The starting design is a 63-residue minibinder that lays its second helix across a largely nonpolar surface of the target, with its first helix touching alongside. The target is a MerR family transcriptional regulator from Actinomycetes, or possibly one domain of it.

Target sequence: MRIGDVADKTGVSRRLLRYYEEQGLLRPTRLPNGYRQYSESDVVAVRHIRALLAAGLPTSVIAQLLHCVHDDGEQLVPSACPGMINHLRRERDRITDAITQLQGSQRALDAWLTSLAT

Starting binder: NFLEDRVDAARRAIDALEEALERVGGGPEGDAIRERLDQMKLAYEFLRSFARFMEEQERRRSQ

Predicted complex (target, then binder):
Amino acid sequence: MRIGDVADKTGVSRRLLRYYEEQGLLRPTRLPNGYRQYSESDVVAVRHIRALLAAGLPTSVIAQLLHCVHDDGEQLVPSACPGMINHLRRERDRITDAITQLQGSQRALDAWLTSLAT
Amino acid sequence: NFLEDRVDAARRAIDALEEALERVGGGPEGDAIRERLDQMKLAYEFLRSFARFMEEQERRRSQ
């Protein structure tokens, strides 16, 4: 099916579907004429992406989770996937590093504010 | 852990949406709340199944 069919089935705009592809959340096949071809599994994936974004997950985490699932016809379910734990650990470590860096920036700002108050 | 925090947040959002639906009932506002509730339930079940899968994978590695 084409991108417009996916948009109709999911209620997700074509612009947002292209964004999902850019973020590595979807990988539609390309036809010889350059058009994207989507499957019913892509429709199920789009529904999960939309729900997970609404639940506050960043696209990088969603991409890692989607790396190791299979479509059972209605839902994406986790499957045995070599390296899935390592993928999630790397993403957790990136998040931890970002939190540490933000906490450092917060402490620096607090120190500057304290020095200005004297 | 991160997945458990997201499961808990999704559970709380579901509870809040269910309470809002009881107050509003039917009509366009109720339909909008149901759509959000359906999305959040899908996210909750997916994240919960992933958390269980991850626990099982860790248990197998430690053996």
């Amino acid at each position: 099916m084409r991108i417009g069919d996916v948009a109709d089935k999911t209620g997700v705009s074509r612009r947002l579907l292209r964004y999902y592809e850019e973020q590595g959340l979807l990988r539609p096949t390309r036809l010889p004429n350059g058009y994207r071809q989507y499957s019913e599994s892509d429709v199920v994936a789009v529904r999960h992406i939309r729900a997970l974004l609404a639940a506050g997950l960043p696209t990088s985490v969603i991409a890692q989770l989607l790396h190791c699932v299979h479509d059972d016809g209605e839902q994406l379910v986790p499957s045995a996937c070599p390296g899935m734990i390592n993928h999630l650990r790397r993403e957790r470590d990136r998040i931890t590093d970002a939190i540490t860096q933000l906490q450092g920036s917060q402490r620096a700002l607090d120190a500057w504010l304290t020095s200005l108050a004297t | 852990n991160f997945l458990e925090d997201r499961v808990d947040a999704a559970r709380r959002a579901i509870d809040a949406l269910e309470e809002a639906l009881e107050r509003v009932g039917g009509g366009p506002e109720g339909d909008a709340i149901r759509e959000r509730l359906d999305q959040m339930k899908l996210a909750y079940e997916f994240l919960r199944s992933f958390a269980r899968f991850m626990e099982e994978q860790e248990r197998r590695r430690s053996q």

Helix 2 of the binder runs from E35, which forms a salt bridge with the target's R50, to E58, which pairs with the target's R89. Mostly hydrophobic contacts lie in between. All structures and binding changes described here are computed, and none has been checked by measurement.

Each step makes a replacement in the parent, the best design so far, and is compared with it.

## Step 1: F46L

The binder's F46, on helix 2, rests among the target's H48, L52, L65, V69 and L76. Replacing it with leucine is predicted to weaken binding greatly. The variant has no reliable modelled pose, so its contacts are unknown. Leucine is still hydrophobic, but probably cannot span this site as the ring does.

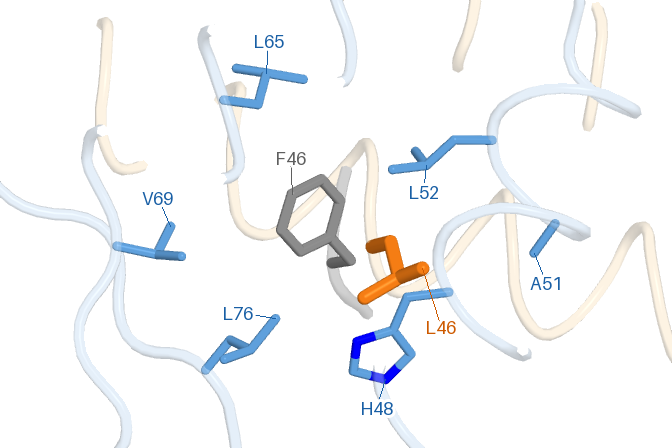
F46L near the target's H48, L52, L65, V69 and L76, with the old side chain gray, the new one orange and target residues blue. The close-ups each come from a single predicted structure, whose polar contacts are dashed; the text goes by what most predictions agree on, which may be fewer bonds.

## Step 2: A9R

A9, on the binder's first helix, has no consistent contact with the target. With arginine there, predicted affinity is about the same. The longer side chain finds no lasting partner either, which likely explains the indifference. The parent keeps alanine.

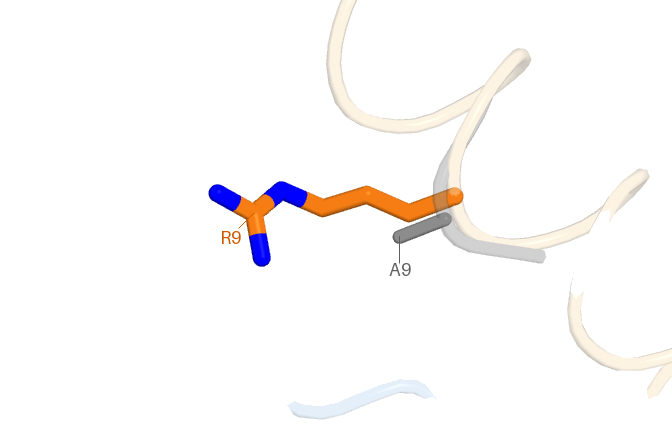
A9R, with no target residue close enough to be drawn.

## Step 3: Q39E

On helix 2, the binder's Q39 leans against the target's A51. Swapping it for glutamate leaves predicted binding essentially unchanged. E39 touches the target's R50, A51 and A54 and forms a salt bridge with R50. That pair may add little because the binder's E35 already engages the same arginine in the parent. Glutamine stays.

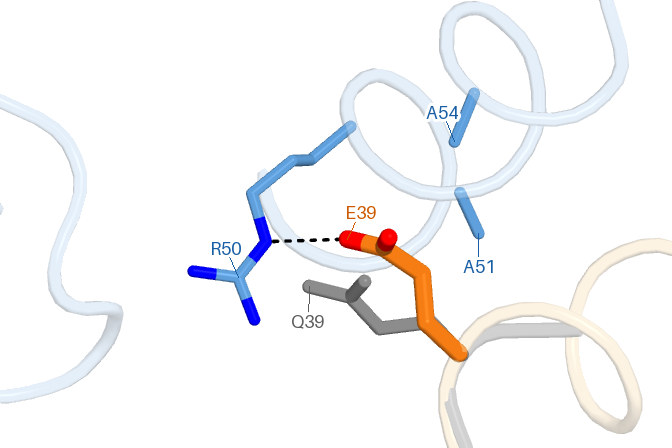
Q39E beside the target's R50, A51 and A54.

## Step 4: L42E

The binder's L42 lies against the target's R47, H48 and A51. Predicted affinity falls sharply when it becomes glutamate, and the variant cannot be placed with confidence. A nearby arginine might seem to invite an acid, but leucine probably covers nonpolar surface here, where a charge would be costly to bury.

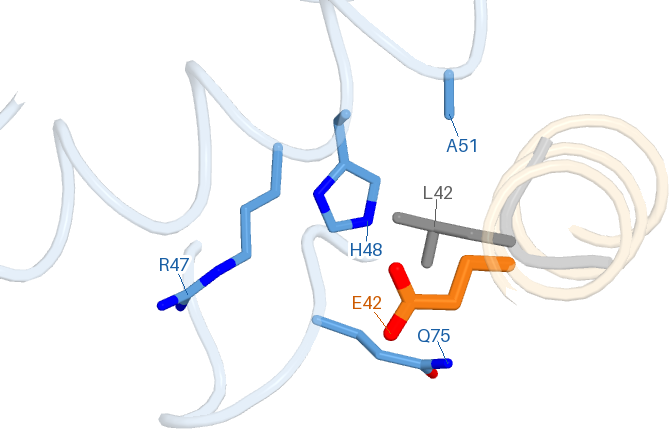
L42E overlaid on the parent's pose, with the target's R47, H48, A51 and Q75.

## Step 5: A43L

Next along helix 2, A43 meets the target's A51 and L52. With leucine in its place, predicted binding is far weaker. No dependable pose emerges. The likely problem is space: alanine lets the helices approach closely, and a bigger side chain would push them apart.

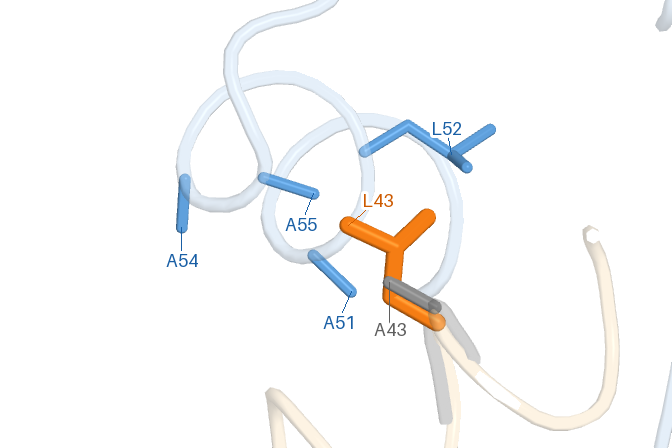
A43L superimposed on the parent's pose, with the target's A51, L52, A54 and A55.

## Step 6: F50W

The binder's F50 sits among the target's L65, V69, P78 and M84. Tryptophan at this position is predicted to strengthen binding. W50 keeps those neighbours, reaches the target's L88 and makes a hydrogen bond to the backbone of L65. Its larger ring seems to fill the site better while offering an NH that phenylalanine lacks. F50W joins the parent.

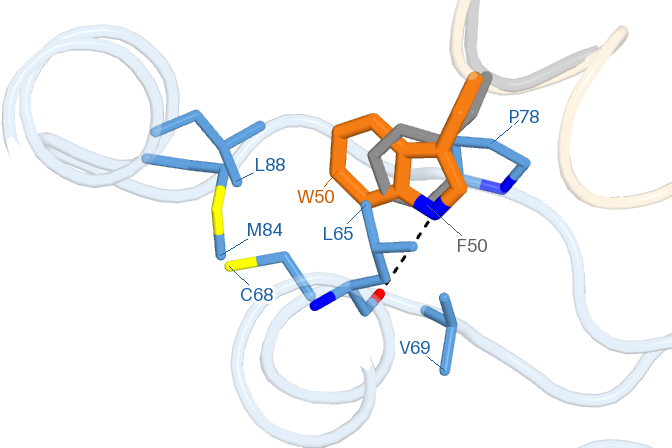
F50W among the target's L65, C68, V69, P78, M84 and L88.

## Step 7: S49I

The neighbouring binder residue, S49, touches P78 in a strand of the target. Changing it to isoleucine makes predicted affinity fall steeply. The pose becomes uncertain, leaving no contacts to explain the loss. One possibility is that isoleucine, which branches right beside the backbone, crowds the strand.

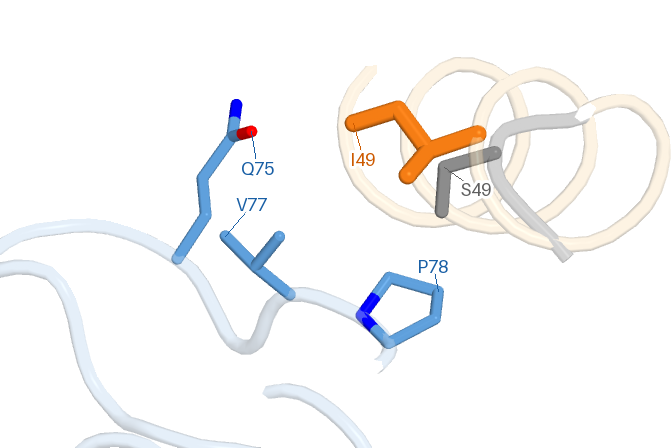
S49I laid onto the parent's pose, with the target's Q75, V77 and P78.

## Step 8: W50I

The parent's W50 bonds to the target's L65 backbone and nestles against L65, V69, P78, M84 and L88. Putting isoleucine here is predicted to weaken binding severely, and no trustworthy pose is found. Isoleucine has neither a broad ring nor a side-chain hydrogen bond donor, so it probably leaves the site underfilled.

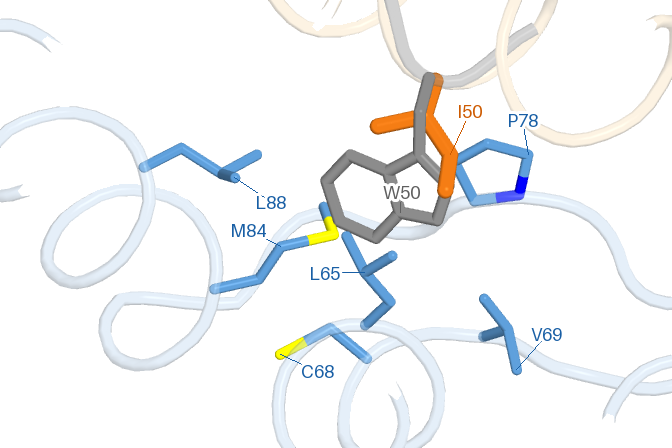
W50I with the target's L65, C68, V69, P78, M84 and L88.

## Step 9: R6W

On helix 1, the binder's R6 rests on L57, in a loop of the target. Predicted affinity rises when tryptophan takes its place. W6 contacts both L57 and the target's P58. A flat ring plausibly covers this nonpolar loop better than a flexible, charged arginine. R6W is carried forward alongside F50W.

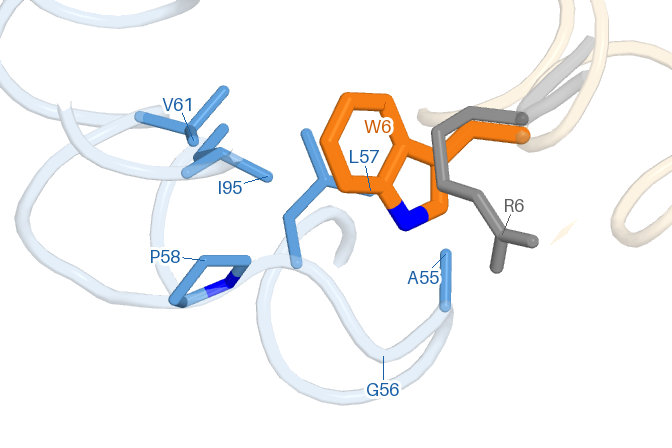
R6W near the target's A55, G56, L57, P58, V61 and I95.

## Step 10: L3N

Also on helix 1, the parent's L3 touches the target's L65. Asparagine here gives much weaker predicted binding. N3 has no stable contact with the target, and a new one between the binder's Q57 and the target's I85 does not compensate. The short polar side chain likely leaves a gap in the hydrophobic cover around L65.

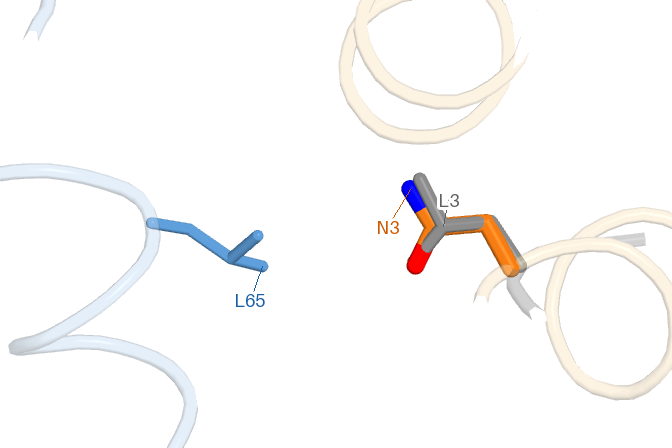
L3N next to the target's L65.

## Step 11: M40Q

Back on helix 2, M40 lies against the target's A55. Replacing it with glutamine makes little difference to predicted affinity. Q40 only grazes the target's A54 and A55, suggesting that methionine's contact contributes little. The parent retains M40.

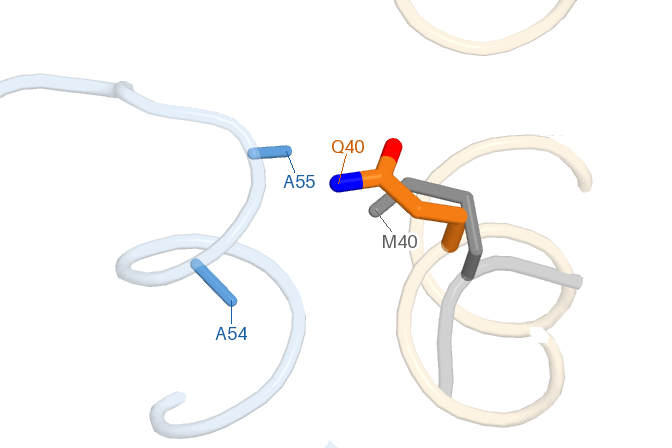
M40Q by the target's A54 and A55.

## Step 12: F46V

The binder's F46 still bridges the target's H48, L52, L65, V69 and L76. With valine, predicted binding is far weaker. V46 reaches only H48 and L52. Elsewhere, the binder's R36 gains contact with the target's A54, including a hydrogen bond to its backbone, but cannot offset the loss. Together with F46L, this suggests that the site needs a ring's size and shape as well as hydrophobicity.

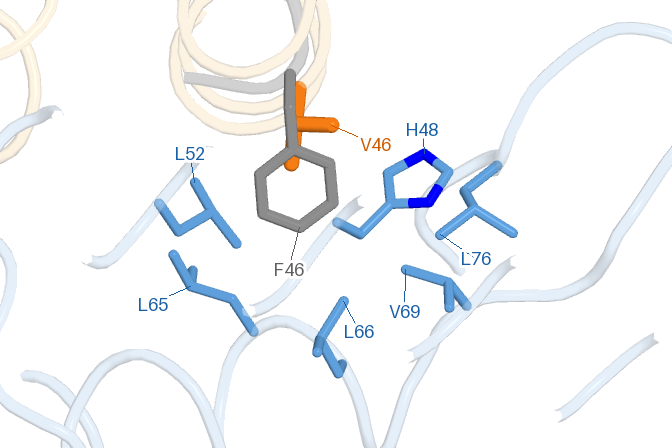
F46V amid the target's H48, L52, L65, L66, V69 and L76.

## Step 13: R61A

Near the end of helix 2, the binder's R61 sits close to another positive charge, the target's R89. Trimming it to alanine leaves predicted affinity roughly level. A61 makes no regular contact with the target. Any repulsion was probably mild, perhaps screened by water or balanced by the binder's E58, and R61 remains.

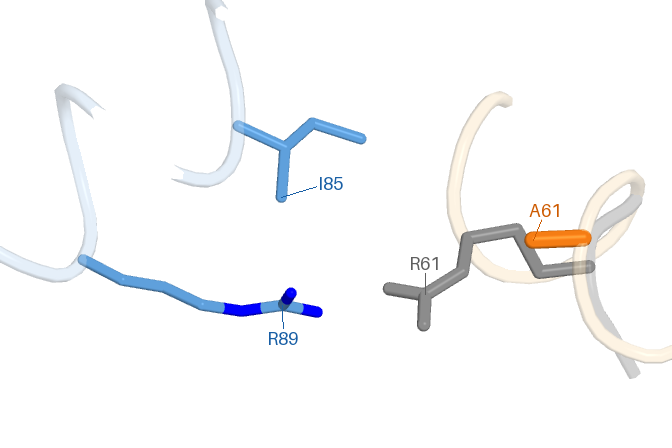
R61A with the target's I85 and R89.

## Step 14: F2L

In the current parent, F2 at the start of helix 1 touches the target's R92. Predicted binding is about as strong with leucine. L2 settles against the target's L88 and R89 instead, apparently trading one peripheral contact for others of similar value. Phenylalanine stays.

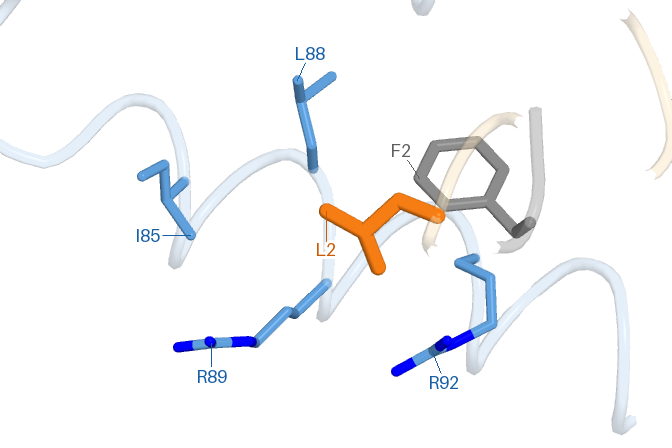
F2L near the target's I85, L88, R89 and R92.

## Step 15: S49R

The binder's S49 still rests on the target's P78. Replacing it with arginine is predicted to strengthen binding. R49 keeps that contact, lies along the target's Q75, and makes hydrogen bonds to Q75 and the backbone of L76. The binder's F46 also picks up the target's L66. Unlike isoleucine, arginine is slender near the backbone and polar at its tip, so it can probably clear the strand and reach partners beyond serine's range. S49R enters the parent.

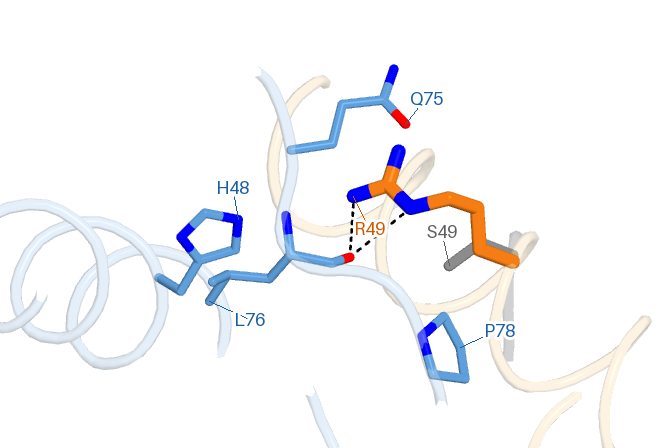
S49R with the target's H48, Q75, L76 and P78.

## Step 16: W50I

This replacement returns in a parent that now carries W6 and R49. The binder's W50 bonds to the target's L65 backbone and touches L65, C68, V69, P78 and M84. Predicted affinity falls with isoleucine, clearly but less steeply than in step 8.

I50 retains only P78. The binder's R49 gains the target's V77, F46 loses the target's L66, and R61 is no longer close to the target's R89. The replacements adopted since step 8 may cushion the loss, though their roles cannot be separated here. The parent keeps W50.

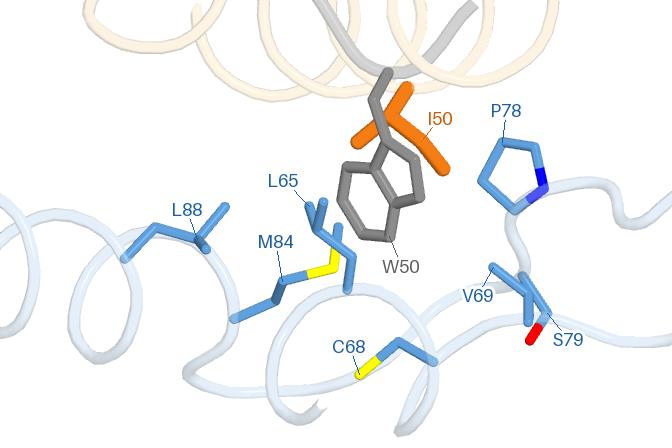
W50I among the target's L65, C68, V69, P78, S79, M84 and L88.

## The resulting design

The best design overall comes from step 15 and carries R6W + S49R + F50W. Its predicted binding is far stronger than that of the starting design, and its interface is modelled with confidence.

Final binder: NFLEDWVDAARRAIDALEEALERVGGGPEGDAIRERLDQMKLAYEFLRRWARFMEEQERRRSQ

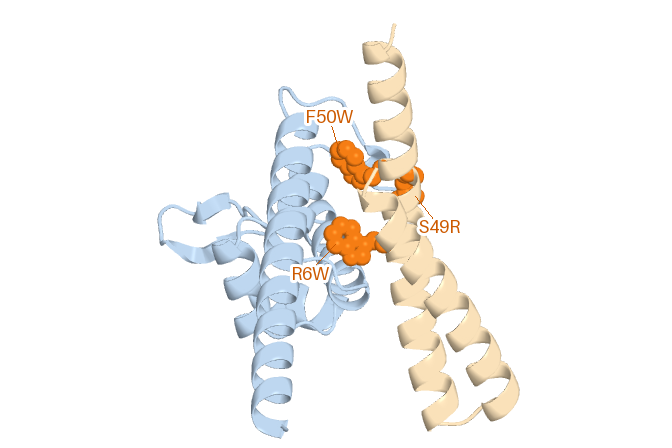
The whole final complex, with the target pale blue, the binder pale orange and the side chains that differ from the start as orange spheres.

## What this target wants

The predictions favor an aromatic core on the binder's second helix. F46 spans the target's surface from H48 and L52 to V69 and L76, while W50 lies between L65 and M84 and bonds to the L65 backbone. Beside them, the favored choices are hydrophobic leucine at binder position 42, small alanine at 43, and arginine at 49, which reaches the target's Q75 and L76. On helix 1, they are leucine at 3, against the target's L65, and tryptophan at 6, over its L57 and P58.

Binder positions 2, 9, 39, 40 and 61 tolerate the replacements tried, and neither adding a salt bridge nor removing a like charge at the edge improves predicted binding. The predictions argue against smaller aliphatic side chains at 46 or 50, a charge at 42, extra bulk at 43, isoleucine at 49 and a short polar residue at 3.